Substitutions in a minibinder against RimM

The target is the bacterial ribosome maturation factor RimM.

Target sequence: MNTADSFTIGQVTGVHGLAGNLKVWSFAESIDTFCPGRSVLLKSEDEEDGRQYKIVKATAHKKGIILFLEGVDTRELAEDLIGKKILIDRDQLPEPEEDTWYWQDLLGLNVFDHEKGFIGKITDIFPTGANDVLVVTDNKKETLVPMHKQFIESVDIKNGIVKTTLPEDY

Starting binder sequence: SREFERRLRIFEAYLYLDPETFRKFLETLREEIRSEEDRREMYRAMKEILRRPGDKEEYERILDEIFGFLR

Backbone model:
Amino acid sequence: MNTADSFTIGQVTGVHGLAGNLKVWSFAESIDTFCPGRSVLLKSEDEEDGRQYKIVKATAHKKGIILFLEGVDTRELAEDLIGKKILIDRDQLPEPEEDTWYWQDLLGLNVFDHEKGFIGKITDIFPTGANDVLVVTDNKKETLVPMHKQFIESVDIKNGIVKTTLPEDY
Amino acid sequence: SREFERRLRIFEAYLYLDPETFRKFLETLREEIRSEEDRREMYRAMKEILRRPGDKEEYERILDEIFGFLR
């Protein structure tokens, strides 16, 4: 299975106890993403296939979570999962609020400026505590574009296009 | 460092935004930099960028307000 239809929400970093609980580094903003009953895919980064598991329980634990998966009920079984990424289907993600987007949906999009035309693809995103900043790359040239209405005219995830209005001297 | 240089490029981008958005960026940046020495180094670099020709007096005042303390 390719990852085009799924989002990475965490990574297994270790085991917890003897009953198959997993230590997980969460990439999600809320533990609700790991809600009981949700099916997740666990796979290594280099694998095309993975195995689906149902979440039985997730508990917040300081910098991560403790996750218990159905059928993973021994330390040995849990140890086999260390290092694997945890993914969910995109359809299970809530719709983002107006004028917000998931980073995975933005990466790789083509960026076109009103004046300059094509300025590159989104290759990275940096949080700033204010507006996230898109790194837009065309060959070796990088253009930094804050996700702010002065710069961003529109974002069309379906068609893979971001339109910008960069300042004249940008 | 690459992180330092990237933060300066982001700072330059924020000079195009409104003063209140610029202020919010600087307040967060100050809190993200854990080392007082690193904060001073960043402040000096940002001040040097603002010395370039251009009417950025309000942005300099905001920068000084947020980063301008000395020990």

All structures and outcomes here are computed predictions, and none has been confirmed by experiment.

The first trial made the substitution Thr28→Gly in the binder's second helix, where threonine had rested against the target's Thr128 and Gly129. The substitution raised predicted affinity, and the variant became the parent, the design on which further substitutions were made. Glycine only grazed Gly129, but the binder's Tyr14 gained a hydrogen bond to the target's Asn131 and traded packing on Thr128 for Pro146. Removing the side chain may have let the binder settle better against this target loop.

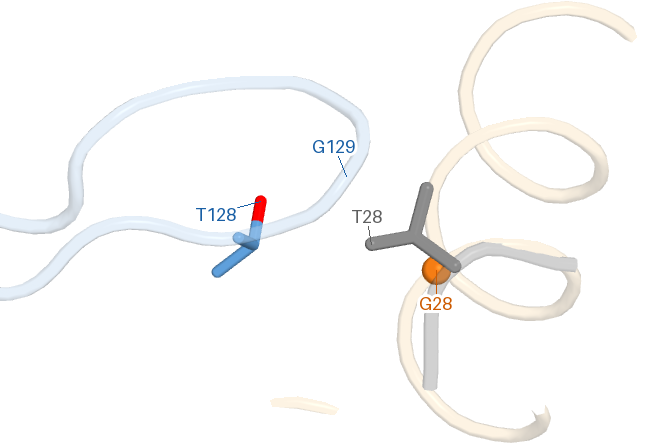
Thr28→Gly beside the target's Thr128 and Gly129, with the old side chain gray, the new one orange and target residues blue. Only one of the repeated predictions is pictured each time, with dashes for its possible hydrogen bonds; a bond that most other predictions lack is treated as absent in the text.

The second trial combined Ile10→Lys, in the first helix, with Gly28→Ser. Isoleucine had packed against the target's Phe126, while glycine had skimmed Gly129. For this variant, predicted binding deteriorated sharply, and no reliable bound structure emerged. A charge beside a hydrophobic surface is a plausible cause, though the serine may share the blame.

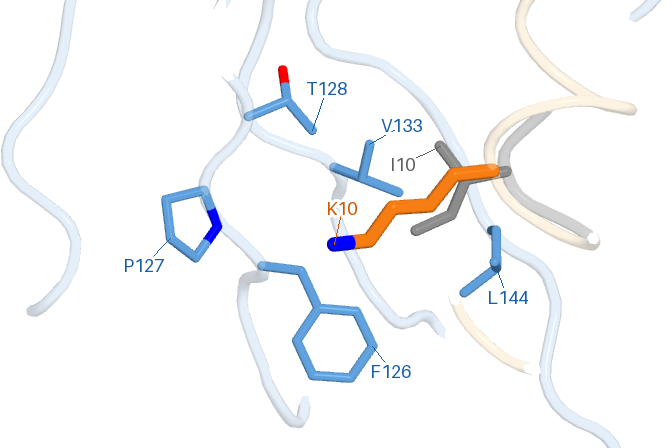
Ile10→Lys near the target's Phe126, Thr128, Val133 and Leu144.

The third trial paired Arg6→Phe with Tyr16→Gln, both in the first helix. Arginine had touched the target's Phe126 and formed a salt bridge with Glu142. Tyrosine had lain against the target's Phe151, Pro167, Asp169 and Tyr170, hydrogen bonding to Asp169. What followed was an impairment of predicted binding. Phenylalanine reached Phe126, Val135 and Leu144 but gave up the salt bridge, and glutamine lost Asp169 and Tyr170. The binder's Tyr14 also lost its new bond to the target's Asn131. Any of these losses could have mattered.

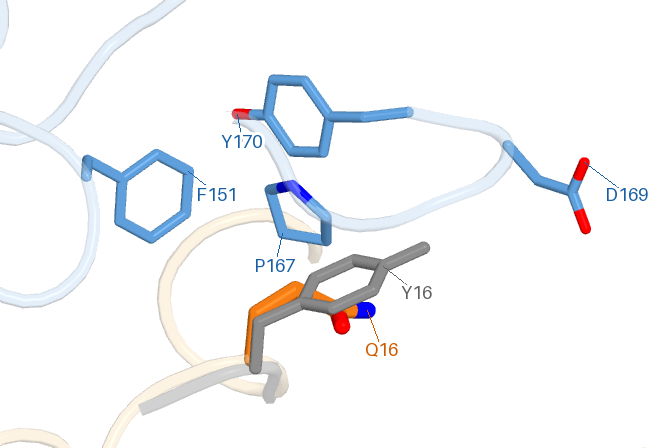
Tyr16→Gln beside the target's Phe151, Pro167, Asp169 and Tyr170.

The fourth trial made Ile10→Gln alone, again replacing the side chain that leaned on the target's Phe126. According to the prediction, the binder became worse at holding the target. Glutamine merely brushed Phe126, Thr128 and Leu144, and the bond from the binder's Tyr14 to Asn131 disappeared. A long, flexible polar side chain probably fitted this largely nonpolar patch poorly.

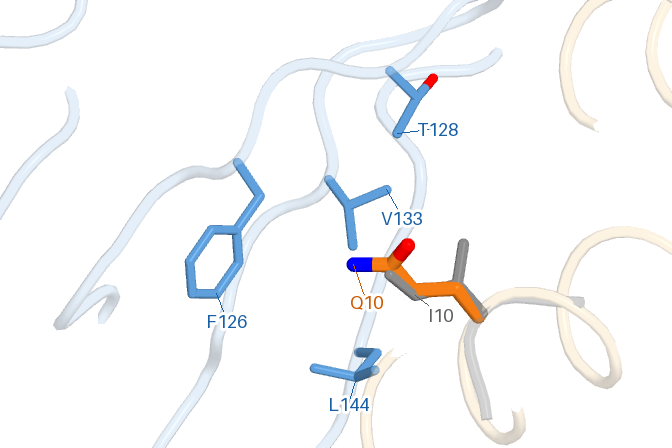
Ile10→Gln beside the target's Phe126, Thr128, Val133 and Leu144.

The fifth trial, Ile10→Tyr, offered the target's Phe126 an aromatic ring in place of isoleucine. This variant was predicted to bind less well. Tyrosine packed against Phe126, Val133 and Leu144, yet the binder's Tyr14 again lost its bond to Asn131. The ring may have been too bulky to let its neighbors sit properly, a reminder that wider contact need not mean a better fit.

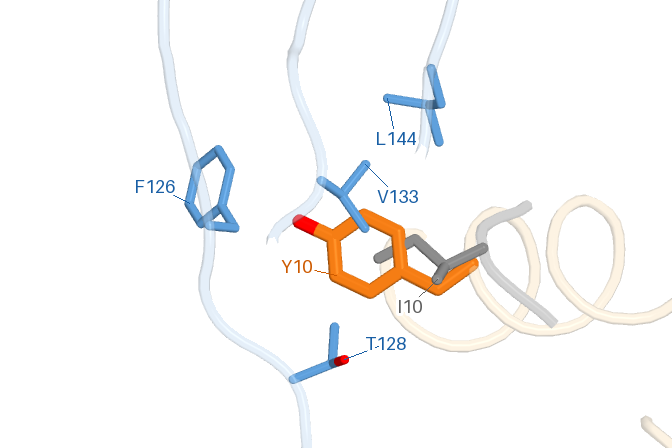
Ile10→Tyr beside the target's Phe126, Thr128, Val133 and Leu144.

The sixth trial made Gly68→Ala in the binder's fourth helix, where glycine had no lasting contact with the target. Grafting it onto the parent left the predicted grip about the same, and it was not kept. Alanine also stayed clear of the target, which likely explains the result, although the binder's Ile10 stopped packing on Phe126.

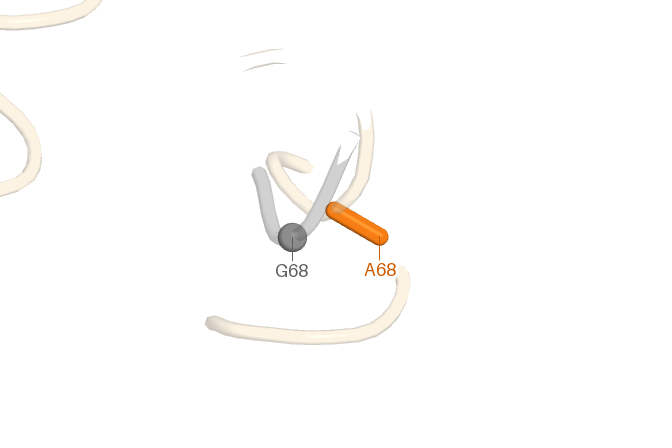
Gly68→Ala, with no target residue close enough to be drawn.

The seventh trial joined Arg7→Gln, in the first helix, with Asp18→Pro, in the following loop. Arginine had made no persistent target contact, and aspartate had hydrogen bonded to the target's His148. Together they kept predicted affinity essentially unchanged, so the parent stayed. Glutamine found no partner, while proline rested on His148 and Gln150. That packing perhaps offset the lost aspartate bond and the loss of contacts from the binder's Ile10 to Phe126 and Tyr14 to Asn131.

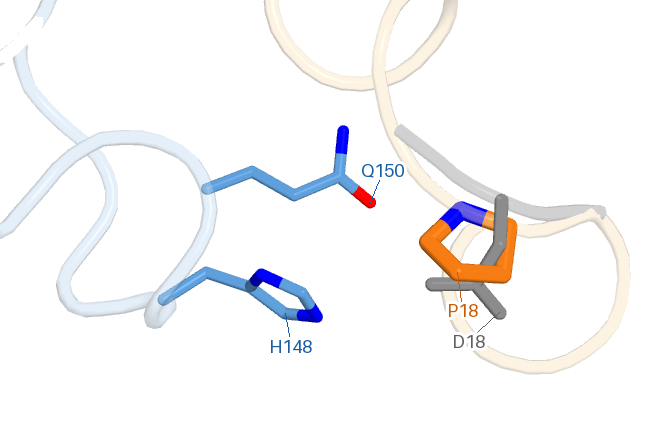
Asp18→Pro beside the target's His148 and Gln150.

The eighth trial combined Asp18→Met with Gly28→Leu, replacing the hydrogen bond partner of the target's His148 and the glycine near its Gly129. Predicted binding deteriorated. Methionine hydrogen bonded through its backbone to the target's Gln150, and leucine pressed on Gly129 and Ala130. The binder's Tyr14 lost the Asn131 bond and Pro146 packing that had arrived with Gly28. This suggested crowding at position 28, though methionine's part was not separated out.

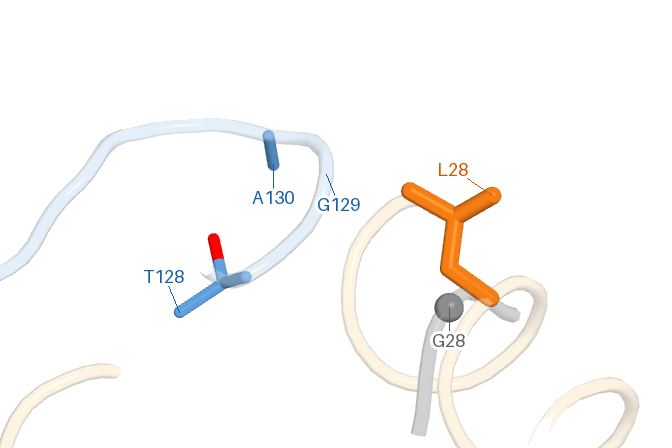
Gly28→Leu beside the target's Thr128, Gly129 and Ala130.

The ninth trial paired Ile10→Val with Tyr16→Leu. Isoleucine had touched the target's Phe126, and tyrosine had spanned Phe151, Pro167, Asp169 and Tyr170. The result was an enhancement of predicted binding, and this variant became the parent. Valine packed against both Phe126 and Val133, whereas leucine kept only Phe151 and a backbone hydrogen bond to Gln150. The binder's Arg6 shifted from the target's Phe126 to Leu144, and Tyr14 gained packing on Asn131 while losing its bond to Thr128. The shorter valine may have seated the helix better, but this pair alone could not show that.

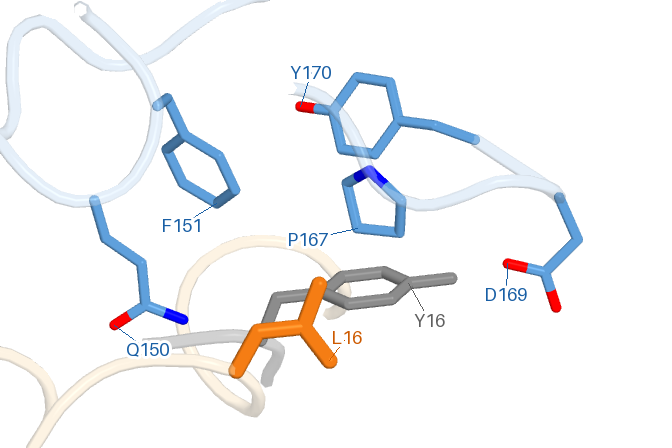
Tyr16→Leu beside the target's Gln150, Phe151, Pro167, Asp169 and Tyr170.

The tenth trial made Leu16→Tyr, restoring the original residue where leucine had touched the target's Gln150 and Phe151. The prediction made the binder no better or worse at holding the target, and leucine stayed. Tyrosine regained Pro167, Tyr170 and the hydrogen bond to Asp169 without evident benefit. Since either residue served here, the previous gain probably came from Val10.

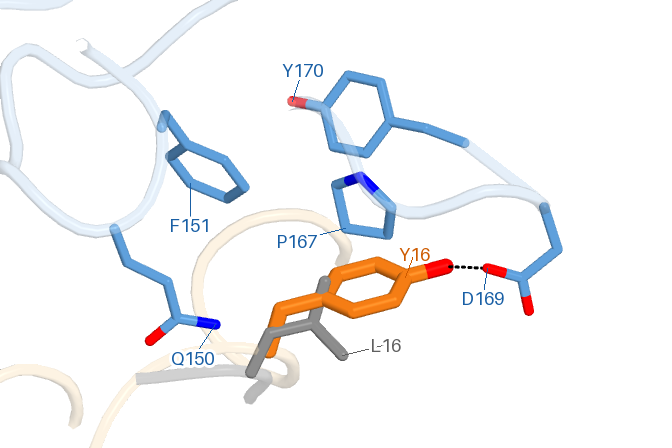
Leu16→Tyr beside the target's Gln150, Phe151, Pro167, Asp169 and Tyr170.

The eleventh trial made Lys24→Tyr in the second helix, where lysine had lain against the target's Ala130. The binder was predicted to bind worse. Tyrosine still touched Ala130, but the binder's Tyr14 lost a hydrogen bond and packing with the target's Asn131 while regaining its bond to Thr128. The rigid ring may have disturbed the fit of Tyr14 against this loop.

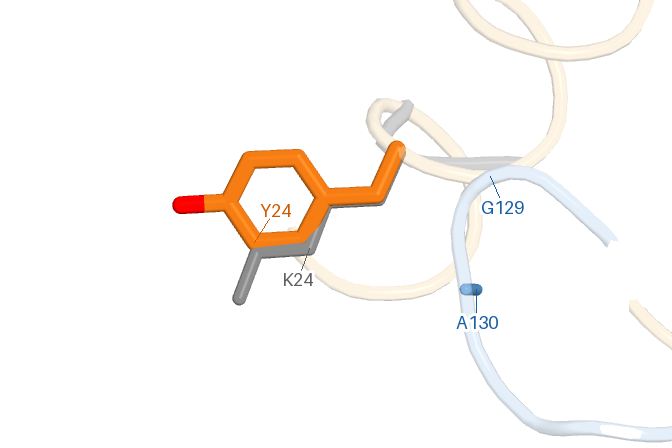
Lys24→Tyr beside the target's Gly129 and Ala130.

The twelfth trial combined Val10→Thr with Asp18→Pro. Valine had packed on the target's Phe126 and Val133, and aspartate by now only grazed His148. Adding the pair improved the predicted grip, giving a new parent. Threonine lightly touched Phe126, Val133 and Leu144, and proline rested on His148. The binder's Arg6 returned to Phe126, and its Leu17 gained packing on Pro146. Threonine preserves valine's compact, branched shape and proline may steady the loop, but neither could be credited alone.

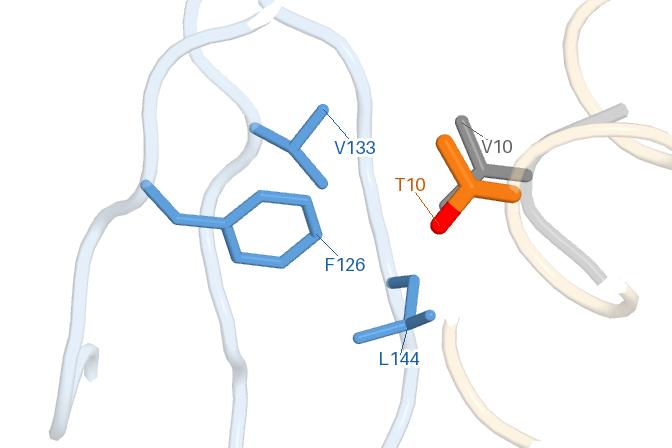
Val10→Thr beside the target's Phe126, Val133 and Leu144.

The thirteenth trial paired Ala13→Lys, in the first helix, with Leu16→Tyr. Alanine had touched the target's Pro146 and Tyr170, and leucine had touched Gln150, Phe151 and Tyr170. The pair raised predicted affinity and was carried forward. Lysine kept alanine's partners, presumably through the hydrocarbon part of its side chain. Tyrosine added Pro167 and hydrogen bonds to the side chain and backbone of Asp169. The binder's Thr10 also settled on Phe126, its Tyr14 bonded to Thr128, and its Thr21 reached His148. Tyrosine had been neutral in an earlier parent, so the gain may have come from lysine or from the combination.

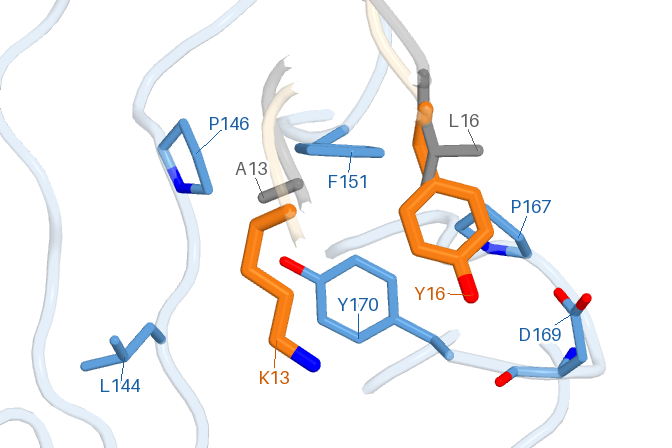
Ala13→Lys and Leu16→Tyr beside the target's Leu144, Pro146, Phe151, Pro167, Asp169 and Tyr170.

The fourteenth trial made Leu17→Lys in the loop after the first helix, where leucine had nestled among the target's Pro146, His148, Gln150 and Phe151. Predicted binding deteriorated severely, leaving no trustworthy bound arrangement. Placing a charge in this partly hydrophobic site was probably too costly.

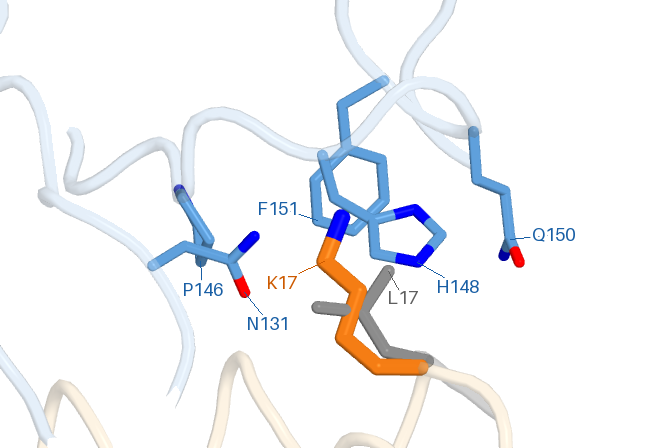
Leu17→Lys laid onto the earlier design's pose, near the target's Pro146, His148, Gln150 and Phe151.

The fifteenth trial combined Leu17→Glu, at the same site, with Phe25→Tyr in the second helix, where phenylalanine had packed against the target's Thr128. A large impairment of predicted binding followed, and again the binder could not be placed with confidence. Given the lysine result, the charge at position 17 was the likelier cause, but Tyr25 was not tested alone.

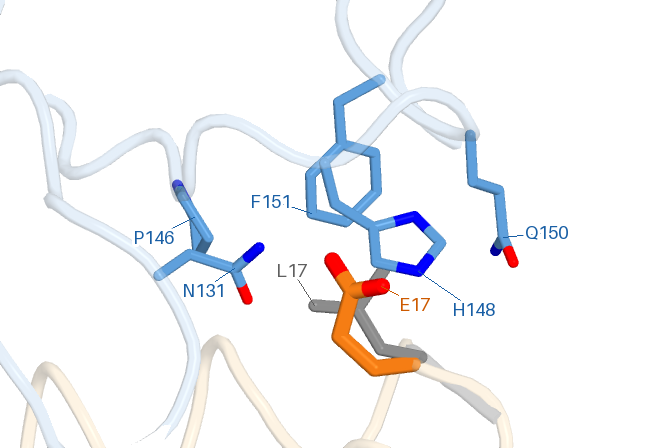
Leu17→Glu laid onto the earlier design's pose, near the target's Pro146, His148, Gln150 and Phe151.

The sixteenth trial, Leu17→Phe, put a larger hydrophobic residue in leucine's place among the target's Pro146, His148, Gln150 and Phe151. According to the prediction, the binder became far worse at holding the target. Phenylalanine kept those partners, but the binder's Thr10 lost Phe126, and its Tyr14 lost the Thr128 bond and Asn131 packing. The ring probably displaced the neighboring helix, suggesting that this site demands the right shape as well as nonpolar character.

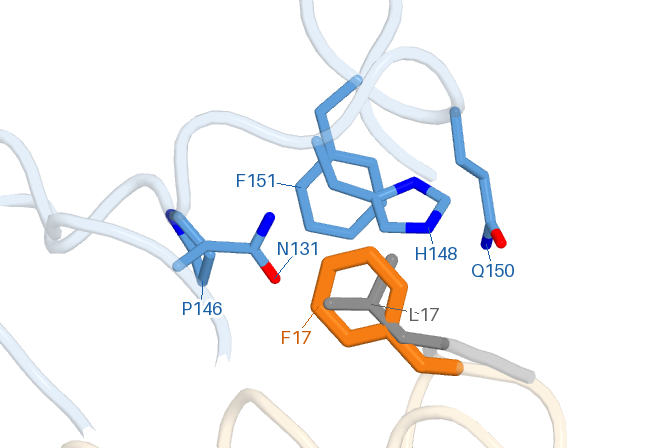
Leu17→Phe beside the target's Asn131, Pro146, His148, Gln150 and Phe151.

The best design came from the thirteenth trial. It differed from the start by Ile10→Thr, Ala13→Lys, Asp18→Pro and Thr28→Gly, and it was predicted to bind far better, with a confidently modelled interface.

Final binder sequence: SREFERRLRTFEKYLYLPPETFRKFLEGLREEIRSEEDRREMYRAMKEILRRPGDKEEYERILDEIFGFLR

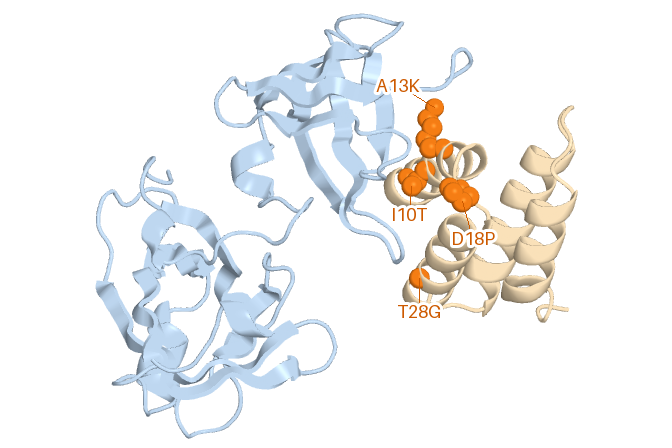
The final complex, with the target pale blue, the binder pale orange and the side chains that differ from the start as orange spheres.

The predictions favored a binder that lays its first helix and the following loop across the target. They most strongly favored leucine at binder position 17, against the target's Pro146, His148, Gln150 and Phe151. At position 10 they preferred a small branched residue, valine or threonine, facing the target's Phe126, and at position 28 glycine beside the target's Gly129.

Around these, the favored binder used Tyr14 to hydrogen bond with the target's Thr128 and Asn131, Arg6 for salt bridges to Asp124 and Glu142, and Arg9 for another to Glu142. Its Lys13 lay on the target's Pro146 and Tyr170, and its Pro18 on His148, though neither was tested alone. Position 16 accepted leucine or tyrosine against the target's Phe151, with tyrosine also reaching Asp169.

The predictions argued against charged or aromatic residues at binder position 17, long or bulky ones at 10, tyrosine at 24 and, less certainly, bulk at 28. Several larger side chains kept or widened their own contacts while Tyr14 lost some of its own, so a substitution is best judged by what it does to the whole interface.